Minibinder edits against Culicoides CSON008033

The starting design was a 74-residue minibinder that lay against its target with one helix and one strand. The target was the Culicoides protein CSON008033, or possibly one domain of it. All structures and effects described here came from computation, not from experiment.

Target sequence: MSEDIKRYFNSLLHKVSGLYCILVTDREGVPLVKVANENAPDALMKKPSQLSIFTQCSDQAGKLHLGKNKSIICMYSNYQIIHLNKLPSLIVTFVGSENCNTGYILSLESQMDKYLDDLRVAVETSS

Starting binder sequence: SMLDEAKVFLPMFTKVENIPIDEDEIEASVSEDEDNRIYTATVRTKDKLPILSLFIDKETGKLETIVFRVEDLN

Modelled complex:
Amino acid sequence: MSEDIKRYFNSLLHKVSGLYCILVTDREGVPLVKVANENAPDALMKKPSQLSIFTQCSDQAGKLHLGKNKSIICMYSNYQIIHLNKLPSLIVTFVGSENCNTGYILSLESQMDKYLDDLRVAVETSS
Amino acid sequence: SMLDEAKVFLPMFTKVENIPIDEDEIEASVSEDEDNRIYTATVRTKDKLPILSLFIDKETGKLETIVFRVEDLN
Repeated sequence: MSEDIKRYFNSLLHKVSGLYCILVTDREGVPLVKVANENAPDALMKKPSQLSIFTQCSDQAGKLHLGKNKSIICMYSNYQIIHLNKLPSLIVTFVGSENCNTGYILSLESQMDKYLDDLRVAVETSS
Repeated sequence: SMLDEAKVFLPMFTKVENIPIDEDEIEASVSEDEDNRIYTATVRTKDKLPILSLFIDKETGKLETIVFRVEDLN
């Protein structure tokens, strides 16, 4: 089950220049799938606060009647983090260099959905 | 308003990143791209550097993307 998605995500790490890590979590931030290469910065991998940004923004968008945001992009000096909203079940996070092609990553969302469907169902049924 | 909405989202990033931003030192504006069907609400520093942008679908009024930008992290 997870071998196909891991294989697909690893192919993305090789295909997308500057992409360091892809992480899929449930809504509570529990890691379900993680792929990373050796270029991923250690300090970034230890940053625990990033999910808090996503959950607060998603909650606030609902309170403001803006629906659910589809994505969040955090652009820092040396890297970027991209969150895709796949709630209620999943959050997909990409970590890449400052020069990583953000628009291309966003364009992959529909292609990713077929790989995420099995994981989404497993999360929803095993709870 | 979209300006007020953009300002509400800013602390969610700045507090988590421990970036002190004074409300007196920011400006907010809304622009409209008719060809792309998007309203953009942007918060900028006094130096005109964009730090937060909300991309909102003009037809549905729903939030598509939030972009947060910080040049330096300590």

The binder's fourth strand, from E64 to V70, paired through backbone hydrogen bonds with the target strand around S71, I73 and M75. Its first helix laid V8, F9, M12, F13 and V16 along the target helix running from S49 to L64. At one end, binder E17 formed a salt bridge with target K47 and a hydrogen bond with target Y76. At the other, binder E5, K62 and L63 met target L66.

Each mutant was built on the best design so far, called the parent sequence, and compared with it. Edits always refer to binder positions.

E64D on the binder: predicted binding went up against the parent sequence. At the start of the pairing strand, aspartate kept the backbone bonds to target K70 and S71 and the salt bridge to K70, losing only the packing against that lysine. The shorter side chain may have held the same charge pair with less flexibility to give up. D64 was carried forward.

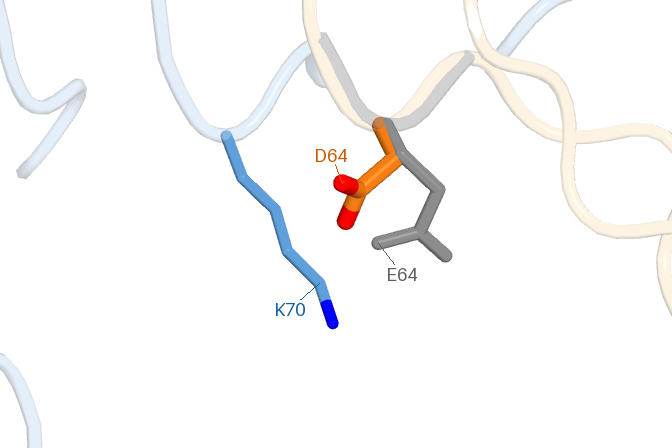
E64D beside target K70, with the old side chain in gray, the new one in orange and target residues in blue. Each close-up shows one of several predicted models, with close polar atoms joined by dashes; the text follows the consensus of the predictions, so the two can differ.

For the F13M/E71I variant, the predicted verdict was an impaired binder. In the helix, F13 had rested on target I53, C57, I72 and C74, whereas methionine found no stable contact. At the strand's far end, I71 lost the contact that glutamate had made with target S77. Either loss could have mattered, and neither edit was kept.

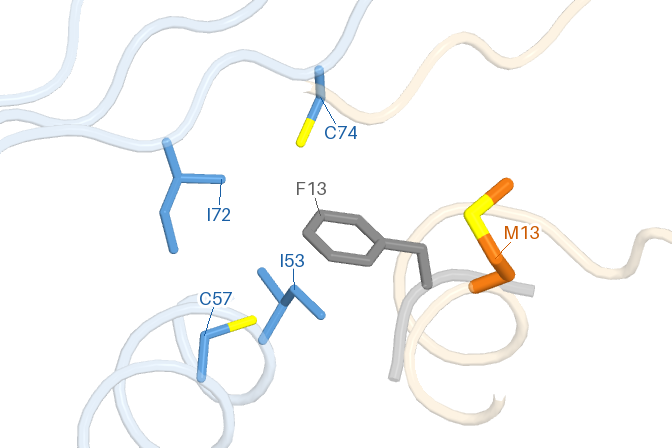
F13M with target I53, C57, I72 and C74.

The M12L/V16N variant showed improved predicted binding. In the helix, L12 kept target Q56 but let go of C57 and Q60, while N16 left target S49 and I53 and only grazed Q50. Elsewhere, binder E5 gained a hydrogen bond to target Q60, and binder M2 and I56 reached target L66. The thinner contacts at the edited sites did not explain the gain. Both edits joined the parent sequence.

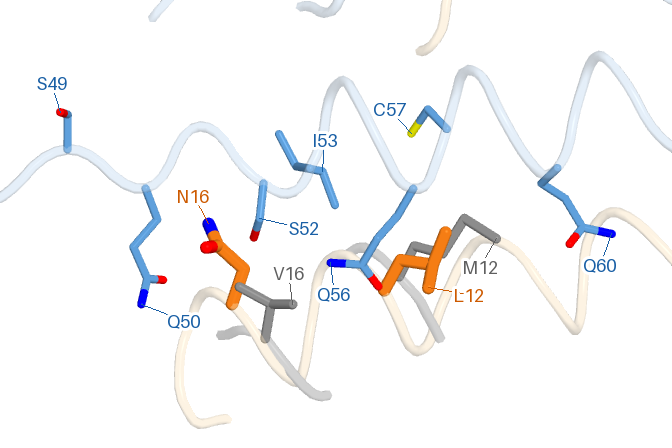
M12L/V16N with target S49, Q50, S52, I53, Q56, C57 and Q60.

Under I66V/F68V, the interface was predicted to become much weaker. Both strand positions kept their backbone bonds, but V66 no longer touched target N69 and V68 no longer reached target Y76. Valine suits a strand, so the likelier problem was reduced side-chain volume against the target. The edits were dropped.

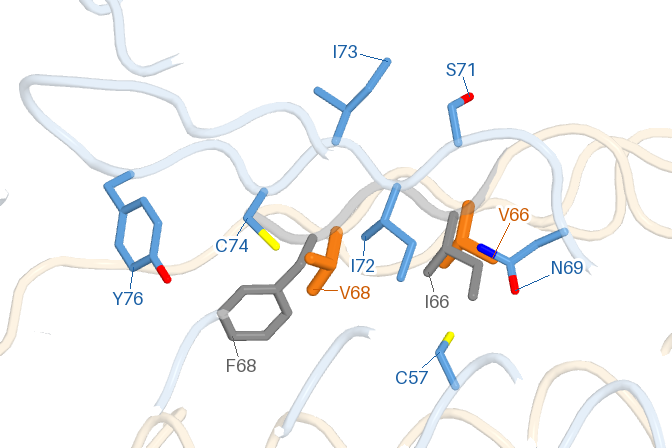
I66V/F68V with target C57, N69, S71, I72, I73, C74 and Y76.

V8S lowered predicted binding relative to the parent sequence. Valine in the helix had packed against target Q60. Serine hydrogen-bonded to it instead, while binder E5 lost its own bond to that glutamine. An exposed hydrogen bond competes with water and may have been a poor trade for nonpolar contact. V8 stayed.

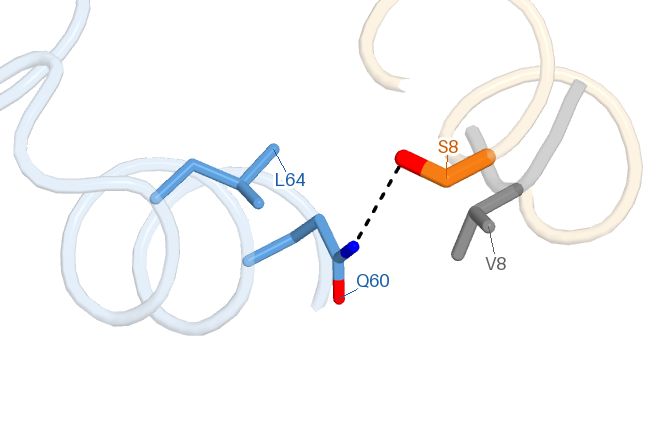
V8S with target Q60 and L64.

The E5R/L63E variant was predicted to be a poorer binder. Early in the helix, R5 gave up the bond to target Q60 and formed bonds to target N69 and the G67 backbone. In the loop, E63 also bonded to target N69, but lost leucine's packing and backbone bond with target L66. The new polar contacts apparently did not make up for those lost, and the parent sequence stood.

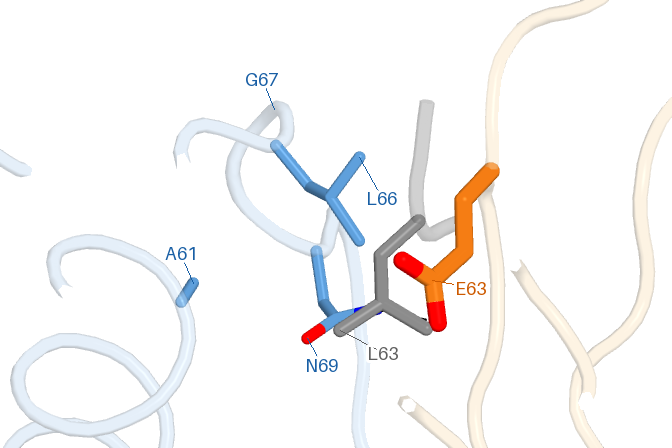
L63E with target A61, L66, G67 and N69.

The L63T/I66T variant showed greatly reduced predicted binding. Binder L63 had lain against target L66 and N69, and binder I66 against target C57, N69 and I72. With smaller, more polar threonines in both loop and strand, the binder could not be placed reliably, so no new contacts could be read. Lost hydrophobic bulk was a plausible cause. Neither edit was retained.

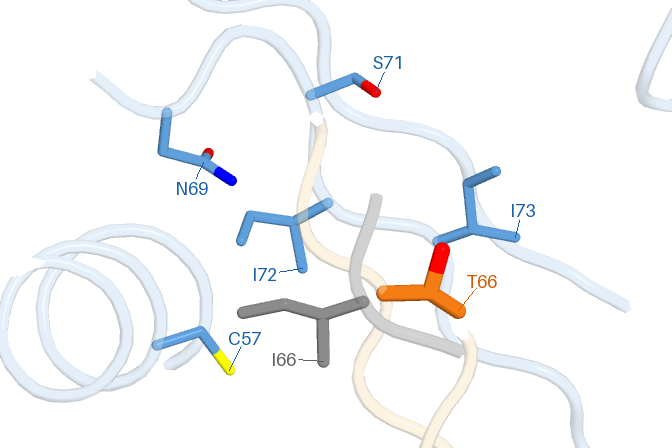
I66T with target C57, N69, S71, I72 and I73.

With E17L/I56L, the modelled interface became far weaker. Leucine at helix position 17 could make neither the salt bridge to target K47 nor the hydrogen bond to Y76, and only brushed target I53, Q56 and C57. In the third strand, L56 kept little of isoleucine's contact with target L66. Losing the polar anchor probably hurt, although that edit was not tested alone. Both were discarded.

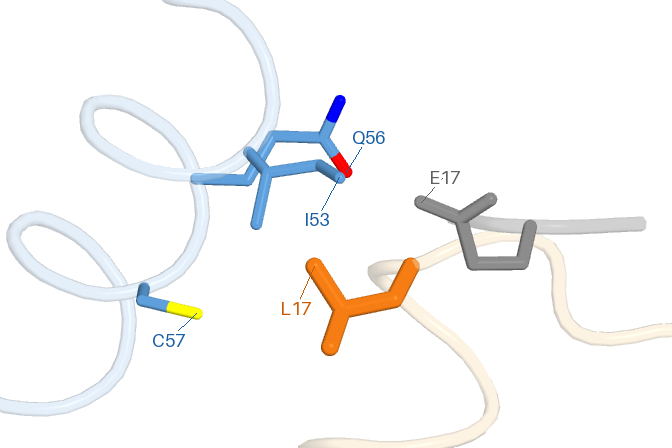
E17L with target I53, Q56 and C57, the old binder laid onto the new pose.

F9D/L12F sent predicted binding sharply down. F9 had covered target C57 and Q60, while aspartate scarcely reached Q60. One helical turn along, F12 contacted only target Q56, as leucine had. The pair put a charge where a hydrophobic ring had been and gained no new partner with the added ring, which may explain the result. It was not carried forward.

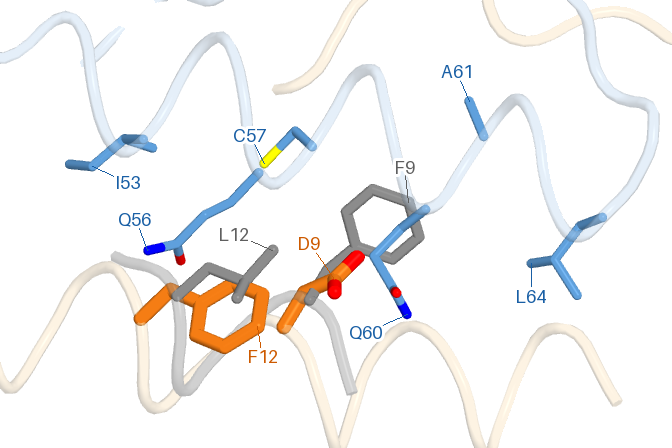
F9D/L12F with target I53, Q56, C57, Q60, A61 and L64.

For N16L/E17H/R69K, the computed verdict was a severely impaired binder. L16 gained packing on target I53 and C74, but H17 merely rested on target Y76, without glutamate's hydrogen bond or its salt bridge to K47. In the strand, K69 had only slight contact with target M75, where arginine had packed. The lost acid was again a suspect, though the edits could not be separated here. None was kept.

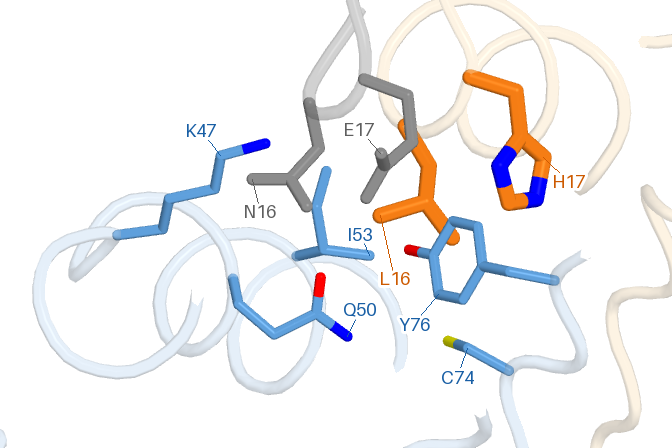
N16L/E17H with target K47, Q50, I53, C74 and Y76.

The F9Y/R69S variant showed much lower predicted binding. Tyrosine kept target C57 and Q60, added L64 and hydrogen-bonded to the A61 backbone. Serine was too short to cover target M75, and binder E17 lost its bond to target Y76. Those losses, or the cost of burying a hydroxyl, may have outweighed the new contacts. The parent sequence was unchanged.

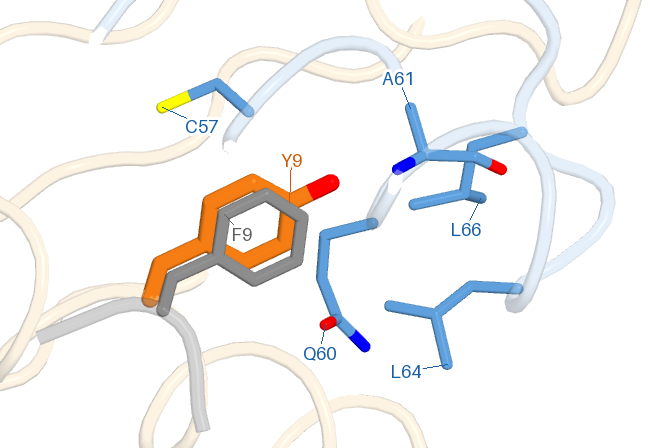
F9Y with target C57, Q60, A61, L64 and L66.

Under F13M alone, the interface was predicted to weaken greatly. Methionine held on to target I53 and C74 but lost C57 and I72. This isolated the effect of position 13 and suggested that a broad, rigid ring filled the patch between the target's helix and strand better than a flexible chain. F13 was retained.

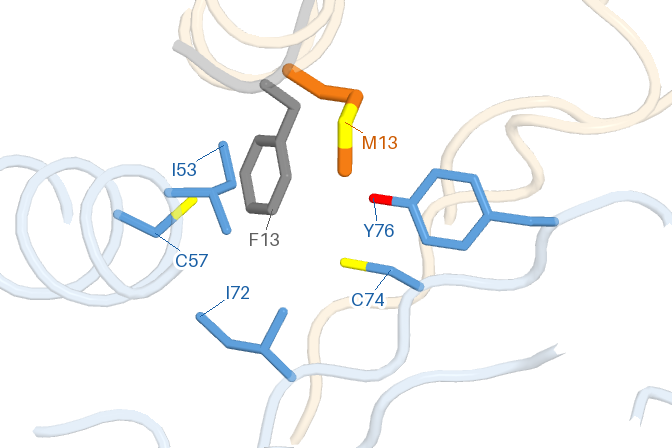
F13M with target I53, C57, I72, C74 and Y76.

E5I/F13T put predicted binding far below that of the parent sequence. I5 could not hydrogen-bond to target Q60 and only skimmed target L64 and L66. T13 kept no lasting contact with the patch that phenylalanine had covered. This fitted a need for the ring, though the edit at position 5 may have contributed. Both were dropped.

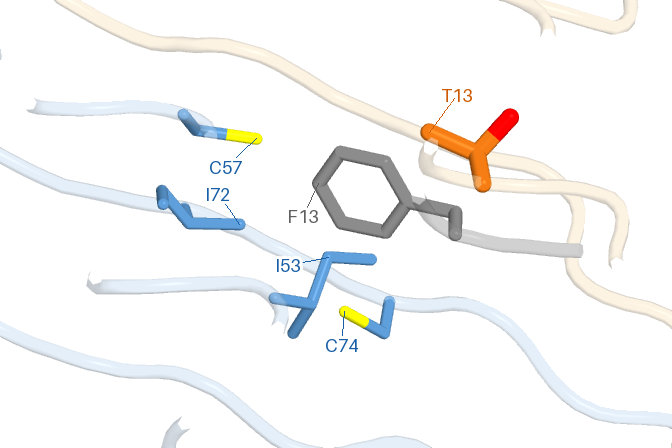
F13T with target I53, C57, I72 and C74.

The predicted verdict on L12M/D64E, which restored two starting residues, was a weaker binder. M12 spread from target Q56 onto I53, C57 and Q60, and E64 regained its packing on target K70, while binder E5 lost its bond to target Q60. As before, broader contact at these positions did not bring a better prediction. L12 and D64 stayed.

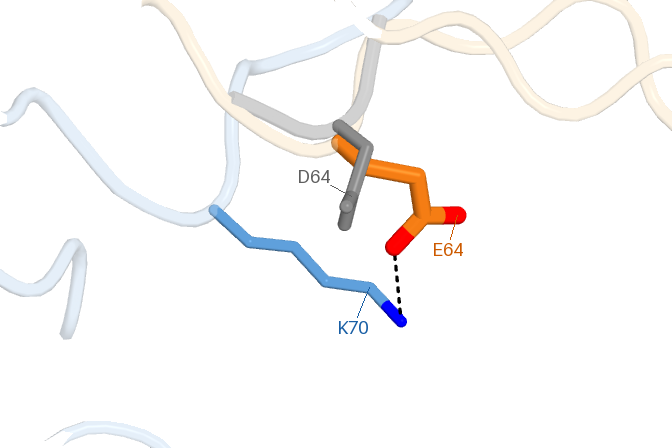
D64E with target K70.

The F9M/P11I variant showed stronger predicted binding. M9 kept target Q60 and exchanged C57 for A61, and binder N16 now hydrogen-bonded to target S52 and packed on I53. Position 11 had no steady contact before or after, but replacing a proline may have made the helix more regular. Neither edit could be credited alone, and both entered the parent sequence.

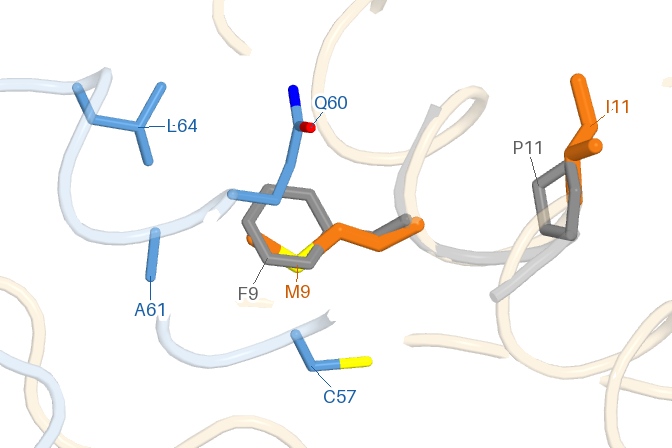
F9M/P11I with target C57, Q60, A61 and L64.

Under N16L/L52A/R69K, the interface was predicted to become stronger. L16 traded a hydrogen bond to target S52 for packing across S52, I53 and Q56. K69 lay on target M75 as arginine had, and binder position 52, in the third strand, remained off the interface. Binder F68 gained target C57 and I72, while F13 lost C57 and C74. N16L and R69K had fared badly alongside E17H, which cast further suspicion on that histidine, although the parent sequence had since changed. All three edits were kept.

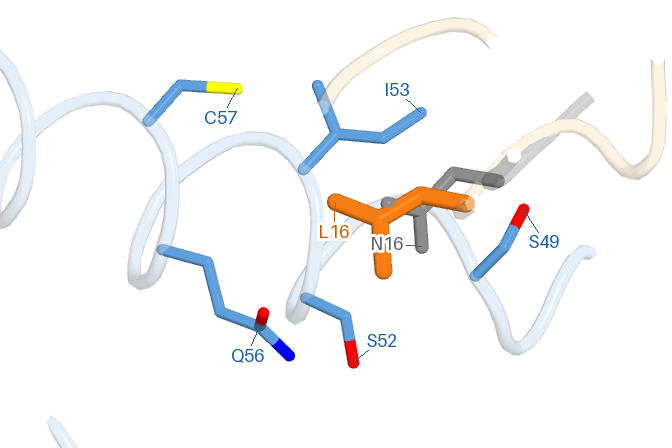
N16L with target S49, S52, I53, Q56 and C57.

E5Y/K69G brought predicted binding steeply down. Tyrosine added target L66 to the existing contact with target L64, but glycine left target M75 almost uncovered, and binder D72 lost a hydrogen bond to target S77. Glycine also tends to destabilize strands, so it may have loosened this end of the pairing. The edits were not adopted.

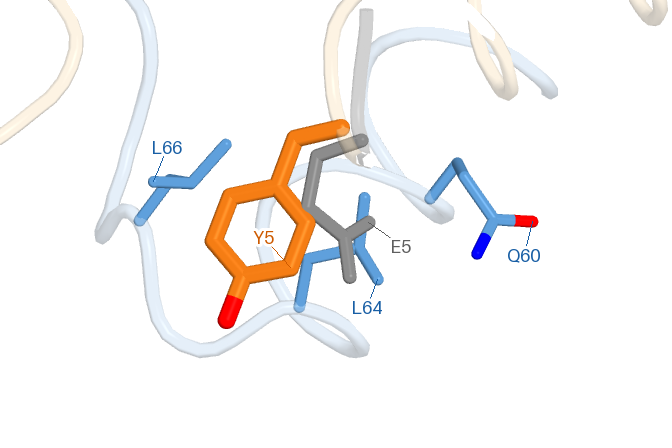
E5Y with target Q60, L64 and L66.

The L12M/E17D/V70P variant was judged a far poorer binder in the predictions. L12 had by now spanned target Q56, C57 and Q60, whereas M12 hardly met Q60. The shorter D17 kept the bond to target Y76 but lost the salt bridge to K47. P70 still touched target Y76 but, lacking an amide hydrogen, lost the backbone bond to M75. Any of these could have contributed, and none was kept.

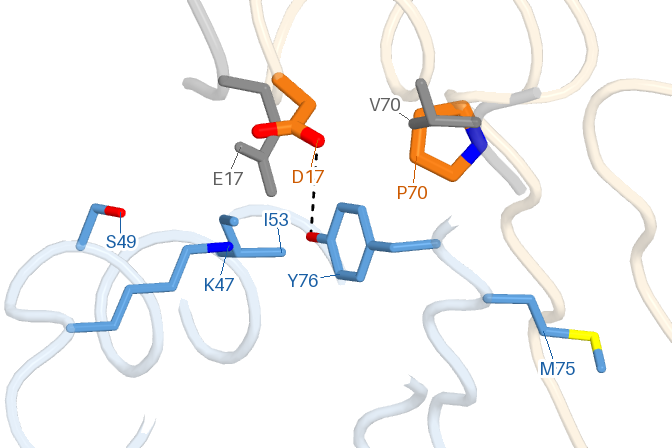
E17D/V70P with target K47, S49, I53, M75 and Y76.

The best design overall carried F9M/P11I/M12L/V16L/L52A/E64D/R69K relative to the start. Its predicted binding was far better than that of the starting design, and its interface was modelled with confidence.

Final binder sequence: SMLDEAKVMLILFTKLENIPIDEDEIEASVSEDEDNRIYTATVRTKDKLPIASLFIDKETGKLDTIVFKVEDLN

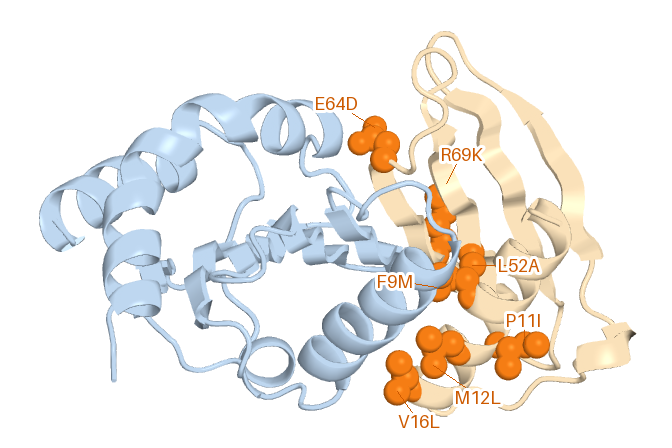
The whole final complex, with the target in pale blue, the binder in pale orange and side chains that differ from the start as orange spheres.

The predictions favored a binder that paired with the edge of the target's strand and covered the neighboring helix with nonpolar side chains. On the binder helix, that meant phenylalanine at 13 near target I53 and valine at 8 against target Q60, both supported by single edits. Methionine at 9 and leucines at 12 and 16 suited the target surface from S52 to A61, with isoleucine replacing proline at 11, although these arrived in combinations. Every mutant that replaced binder E17 fared much worse, suggesting a need for an acid long enough to reach target K47 as well as Y76.

Along the binder's loop and strand, the predictions favored bulky hydrophobic residues at 63, 66 and 68, aspartate at 64 near target K70, a long side chain at 69 over target M75, and intact backbone bonds through position 70. They disfavored shrinking the hydrophobic anchors or making them polar, and mutants with glycine or proline in the pairing strand did poorly. Extra contacts or hydrogen bonds alone were no reliable sign of better predicted binding.